The target is the cytochrome b6-f complex iron-sulfur subunit from Reichenbachiella, possibly just one domain of it.

Target sequence: MVCLGAIAGGSVLSSCAKVYYAQYSVENNSIKIAKSEFEERSAVVVKDDRLPAPIYLLKEDESYSAVLMLCTHKECEVAPFGQELHCPCHGSEFTNKGKVLTGPAEEDLKKFKVTTNDTFIFIA

Starting binder: QSPEERAARYMEIMGEGFKENREKYKEFKKKNPDTKENKEELDRIFEKNAAKLRQKLKEEGLPVPP

Predicted starting complex, target first:
């Protein structure tokens, strides 16, 4: 577990809350992540400076979901909190698959297409 | 305070704030139809709660969300 956001401005202390940042590469404009990243955890965060916010990649059984961690209310970055994703700015709540639960946000988080082969996960 | 203790305190404060927001959201939606005026009132309620939460974080020297 790495506290990569602990020094940057903003929510320094919340970045020490057991968030795993996945190793990834980019291939054909898709983010490519090894399935081995999920050997000890069910969720990883992909941080790429070309995106307006990180991607939350969740594994459930044999499937994966990927959502943009950008709150649909006022575009604050959401963070894992319990089994959900919470916006620290105004308290919007989303499922860990990005479905809105509690306003003021009214729309689900942006979803990405996820495909896999035996070894890799591709997010587009 | 250690970094771990500060992180735990931050999460405690944020958790209390989320619980309060959730309760106010449910109560408001139960009593108020989903009109444009009521959506604006809900925004004002959440902005006020967010400001209160930011102030509490500032007073304890913890990171303040935008």
């Amino acid at each position: 577990m790495v506290c990569l956001g602990a020094i940057a401005g903003g929510s320094v202390l919340s970045s020490c809350a057991k968030v795993y940042y996945a190793q990834y590469s980019v291939e054909n404009n898709s983010i490519k992540i090894a399935k081995s990243e999920f050997e000890e955890r069910s969720a990883v965060v992909v941080k790429d400076d070309r995106l307006p916010a990180p991607i939350y990649l969740l594994k459930e059984d044999e499937s994966y979901s990927a959502v943009l961690m950008l709150c649909t209310h006022k575009e604050c970055e959401v963070a894992p909190f319990g089994q959900e994703l919470h916006c620290p700015c105004h308290g919007s709540e989303f499922t860990n698959k990005g479905k809105v639960l509690t306003g003021p946000a009214e729309e689900d988080l942006k979803k990405f297409k996820v495909t896999t082969n035996d070894t890799f996960i591709f997010i587009a | 305070q250690s970094p771990e203790e500060r992180a735990a305190r931050y999460m405690e404060i944020m958790g209390e704030g989320f619980k309060e927001n959730r309760e106010k959201y449910k109560e408001f939606k139960k009593k108020n139809p989903d009109t444009k005026e009521n959506k604006e009132e809900l925004d004002r309620i959440f902005e006020k709660n967010a400001a209160k939460l930011r102030q509490k974080l500032k007073e304890e020297g913890l990171p303040v969300p935008p």

Every structure and outcome here is a computer prediction, untested by experiment.

In round one, the Y10F form of the binder is predicted to grip the target less tightly. Binder Y10, in the first helix, has no steady target contact, yet removing its hydroxyl leaves the binder without a reliable placement. The contacts don't explain the loss, and the starting design remains the parent.

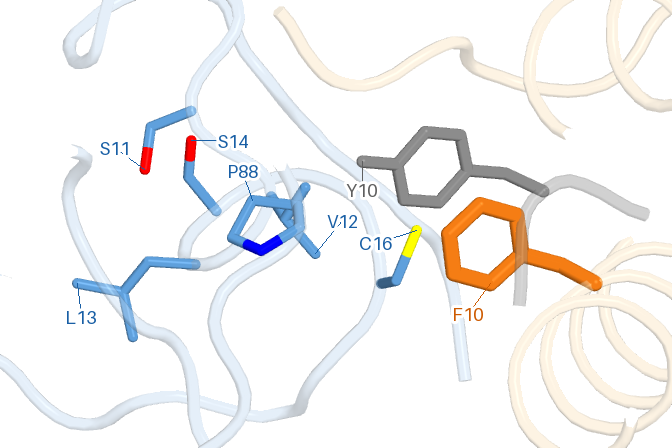
Y10F near target V12, L13 and C16, with the old side chain in gray, the new one in orange and target residues in blue. Only one of the repeated predictions is pictured each time, with dashes for its possible hydrogen bonds; the text goes by what most predictions agree on, which may be fewer bonds.

Introduced into the binder in round two, D43N gives a predicted affinity that is about the same. In the second helix, D43 hydrogen-bonds to target H73, while the neutral asparagine only grazes H73 and P104. The binder shifts and its E47 settles against target H90, perhaps making up for the lost bond. The parent is unchanged.

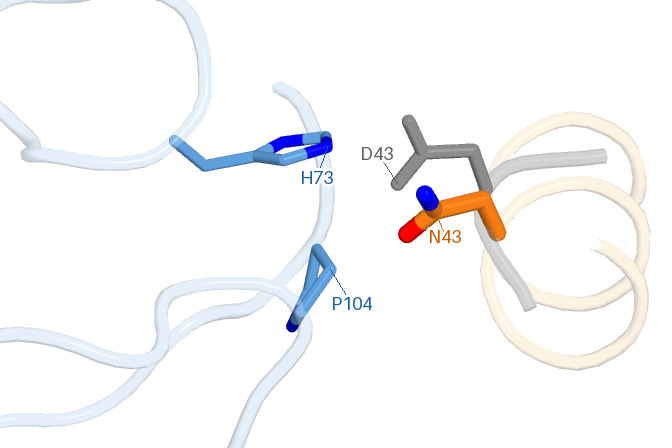
D43N with target H73 and P104.

Round three's R6D leaves modelled binding roughly where it was. Neither side chain at this first-helix position keeps up any contact with the target, which probably explains why reversing the charge matters so little. The mutation is not kept.

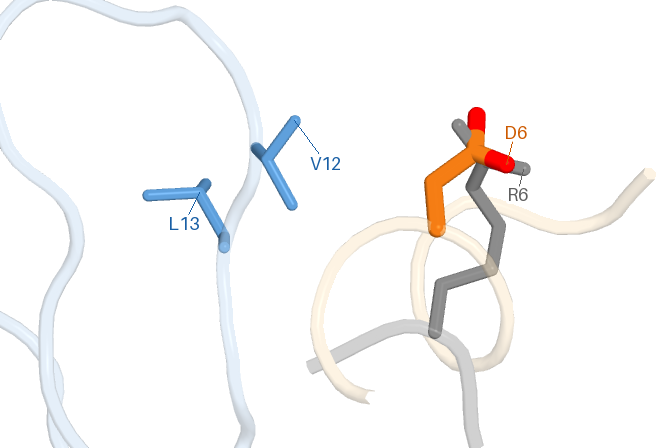
R6D with target V12 and L13.

Under D43A+A50E, in round four, predicted binding is far worse, and no dependable arrangement of the complex emerges. Alanine cannot form the binder's hydrogen bond to target H73, and glutamate puts a larger, charged group where A50, also in the second helix, just brushes target C89 and H90. Either could be responsible, and both are dropped.

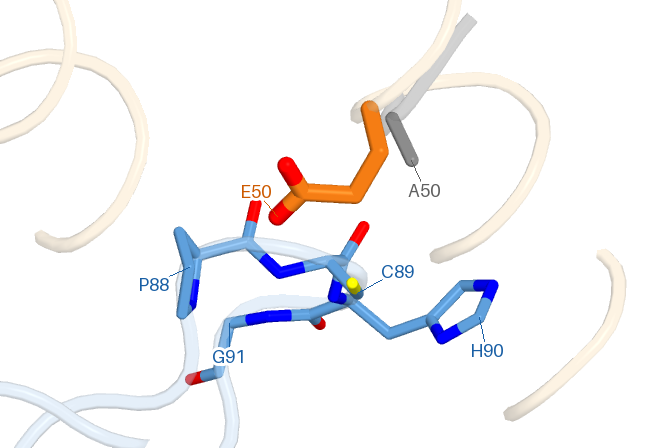
A50E near target P88, C89, H90 and G91, with the variant laid onto the earlier design's pose.

The N21L+P65I binder of round five is expected to hold the target much more loosely. In the parent, N21 in the first helix hydrogen-bonds to the backbone of target H90, and P65 in the tail rests on target P88. Leucine's side chain cannot make that bond, and isoleucine lacks proline's stiffening ring. The model cannot place this variant with confidence, and the pair is discarded with the blame undivided.

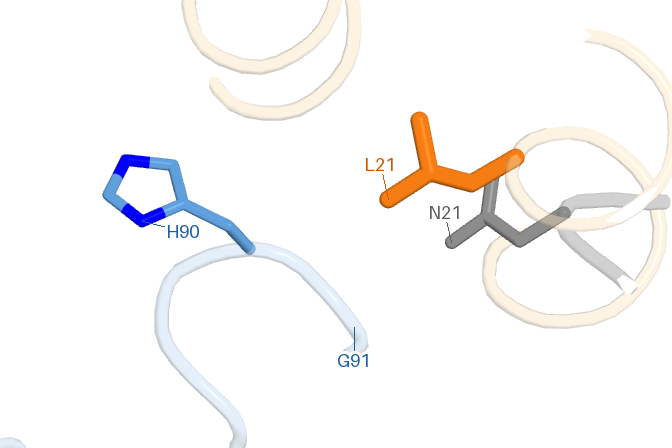
N21L with target H90 and G91.

In round six, M11K+Y25W improves the computed affinity. Both mutations lie in the first helix and keep their partners: K11 leans on target F81 as methionine did, and W25 covers target T102 and G103 as tyrosine did. Lysine's long hydrocarbon stem can plausibly stand in for methionine, while tryptophan offers the loop a broader ring. The binder shifts, and its N21 loses the bond to the target H90 backbone. This round cannot credit either mutation separately, and both pass into the new parent.

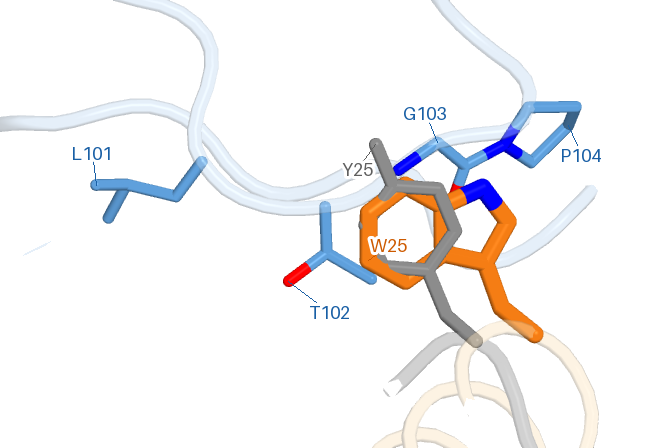
Y25W with target L101, T102, G103 and P104.

Placed in that parent in round seven, Y10W+N21T shifts predicted binding sharply for the worse. Binder Y10 now lies against target C3 and C16, and N21 against target G91. A bulkier ring at 10 may not fit, and threonine at 21 is branched near the backbone, which helices tend to dislike. With no trustworthy placement to inspect, these remain guesses, and neither mutation stays.

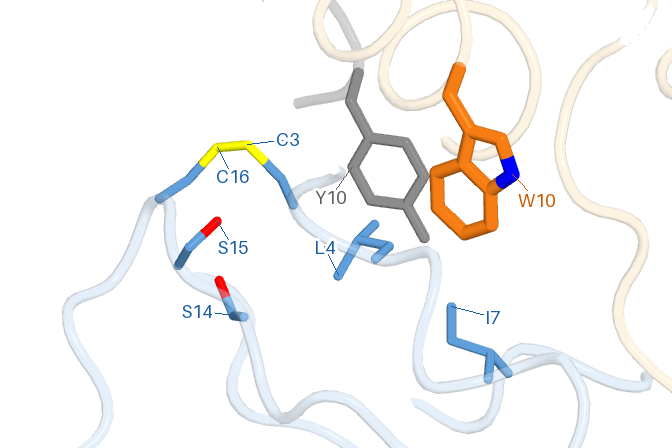
Y10W with target C3, I7 and C16.

Under F18H, in round eight, modelled binding is much worse. Binder F18, midway along the first helix, nestles among target F81, H86, C87, P88 and G91. Histidine hydrogen-bonds to H86 and still touches G91, but lets go of the rest. As the binder shifts, its N21 regains the bond to the target H90 backbone and its M14 leaves target F81. New hydrogen bonds seem a poor trade for a greasy ring filling this site, and the parent keeps F18.

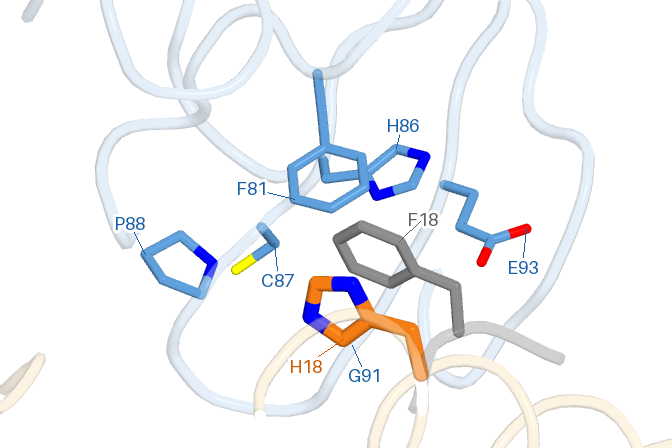
F18H with target F81, H86, C87, P88 and G91.

Round nine's A50M form is predicted to grip far less tightly. Where alanine only skimmed target C89 and H90, methionine presses on both and on P88, and binder E47 also closes in on H90. But binder M14 loses target P88, and binder P66 loses target C89. The larger side chain appears to crowd its neighbours off the loop, so extra local contact need not help the whole interface. Alanine stays.

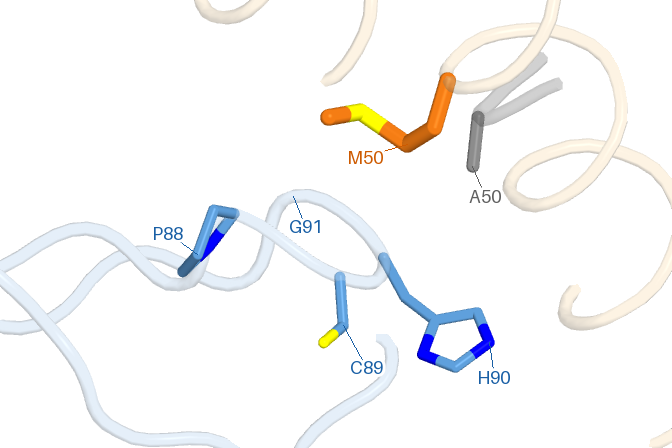
A50M with target P88, C89 and H90.

Introduced in round ten, D43E gives a better predicted affinity. Glutamate keeps the hydrogen bond to target H73 and, being one carbon longer, also lies against that residue. The binder shifts: its M14 comes off target F81, and its D34 moves away from the similarly negative target E106. Longer reach and less repulsion may both contribute. D43E joins M11K and Y25W in the parent.

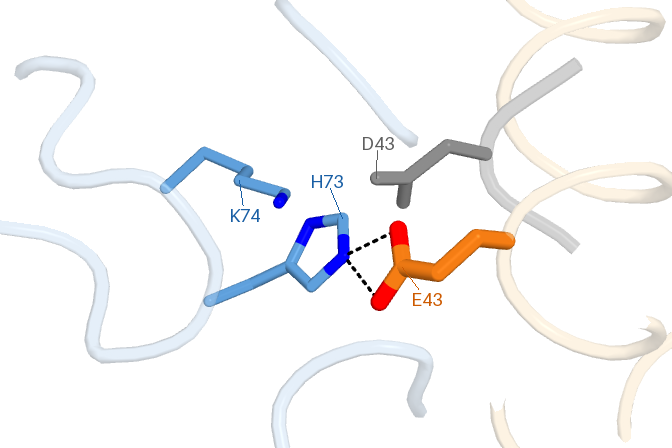
D43E with target H73 and K74.

In round eleven, F18T moves computed binding strongly in the unfavorable direction, leaving the binder's position uncertain. Threonine is small and polar, and presumably cannot span the site from target F81 to G91 as phenylalanine does. That reading fits the histidine result too, and the parent stands.

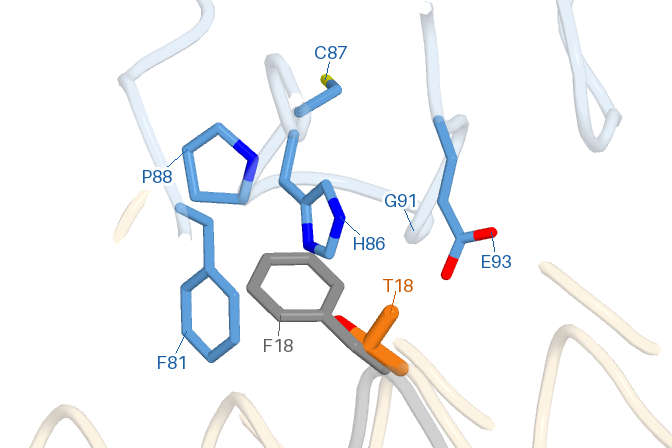
F18T with target F81, H86, P88 and G91.

Under round twelve's K11I+P66L, binding is expected to be far worse. Binder K11 rested on target F81, whereas the shorter, branched isoleucine meets target C16 instead. At the tip of the tail, P66 sat against target C89, while leucine only skims C89 and C76. Both positions give up a snug fit with their old partners, so either may account for the loss. Neither mutation is kept.

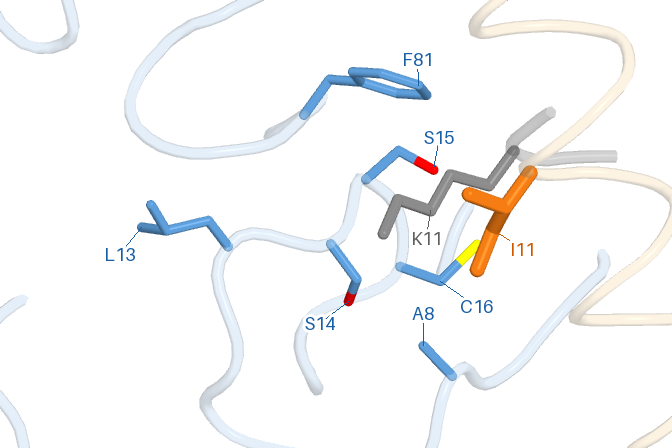
K11I with target L13, C16 and F81.

The E4D binder of round thirteen is modelled as gripping less tightly. Position 4, near the start of the first helix, has no lasting target contact with either side chain, and the only contact change is a gain, between binder P63 and target C16. The interface offers no clear explanation, and the parent retains E4.

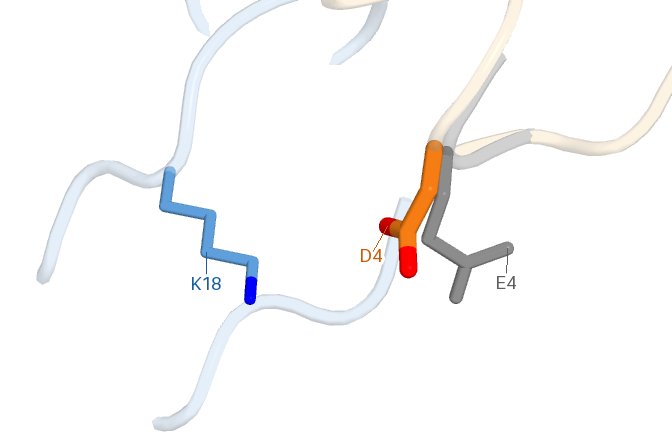
E4D near target K18, with the old binder laid onto the new pose.

In round fourteen, F18K+N21Q badly compromises the predicted affinity, and no credible placement is found. Lysine brings a charge to the largely nonpolar site that binder F18 fills. Glutamine lengthens N21, which in this parent touches target G91 and hydrogen-bonds to the backbone of both H90 and G91. Earlier rounds suggest that losing F18 could be enough, but glutamine's share is unknown. Both are dropped.

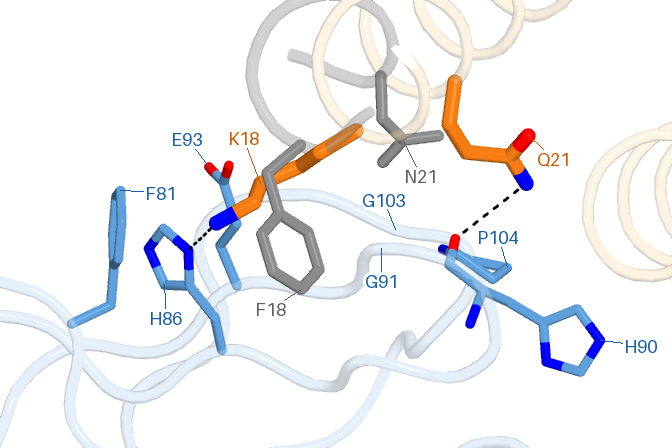
F18K+N21Q with target F81, H86, H90 and G91.

Placed in the parent in round fifteen, W25Y shifts modelled binding unfavorably. Binder W25 by now extends across target T102, G103 and P104, while the restored tyrosine reaches only T102 and G103. The binder moves, and its R22 no longer lies against target E93. This reversal isolates one half of round six and suggests that the broader ring helps, at least in this parent. W25 stays.

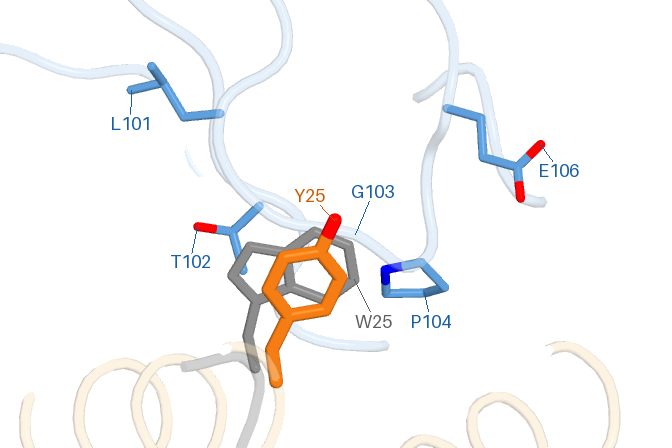
W25Y with target T102, G103 and P104.

Under A7N+M14I, in round sixteen, predicted binding is much worse. In the first helix, A7 lightly brushes target V12 and L13, while asparagine meets target C16. Binder M14 rests on target P88, while isoleucine contacts F81 instead. The binder shifts, and R22 again loses its close fit against target E93. Leaving P88 may be costly, but the two mutations cannot be separated, and the parent is retained.

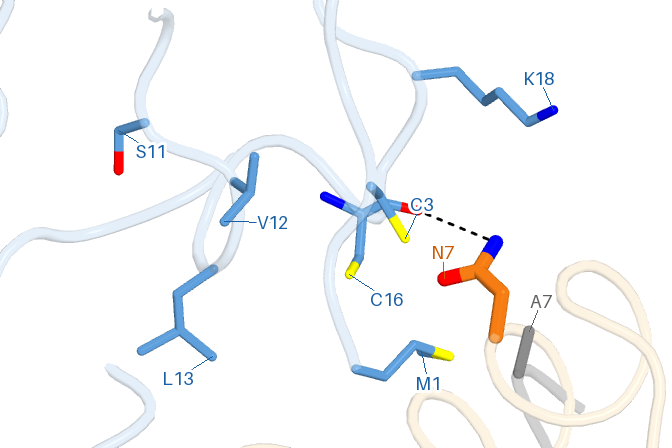
A7N with target V12, L13 and C16.

The best design overall carries M11K+Y25W+D43E. It is predicted to bind far better than the starting binder, with a confidently modelled interface.

Final binder: QSPEERAARYKEIMGEGFKENREKWKEFKKKNPDTKENKEELERIFEKNAAKLRQKLKEEGLPVPP

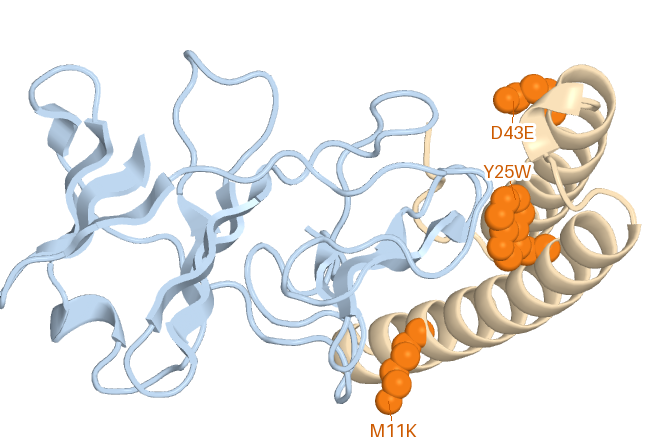
The whole final complex, with the target in pale blue, the binder in pale orange and the side chains that differ from the start as orange spheres.

What the predictions favor for this target starts with a nonpolar aromatic ring at binder position 18, seated among target F81, H86, C87, P88 and G91. They also favor a broad tryptophan at 25 over the target's T102 to P104 loop, a glutamate at 43 long enough to both bond to and lie against target H73, and a small alanine at 50 beside target H90.

Around these, the best design keeps a long, unbranched side chain at 11 on target F81, methionine at 14 on P88, asparagine at 21 bonding to the H90 and G91 backbone, and prolines at 65 and 66 along P88 and C89. These were only changed in pairs, so their individual worth is less certain. Binder R22 and K39 form salt bridges with target E93 and E106, binder E47 hydrogen-bonds to target H90, and binder L42 and F46 cover target P104, though none of these was mutated.

The predictions argue against polar replacements at 18, extra bulk at 50 and a return to the smaller ring at 25. They also advise care away from obvious contacts: position 6 tolerates a charge reversal, yet mild changes at 4 and 10 weaken modelled binding.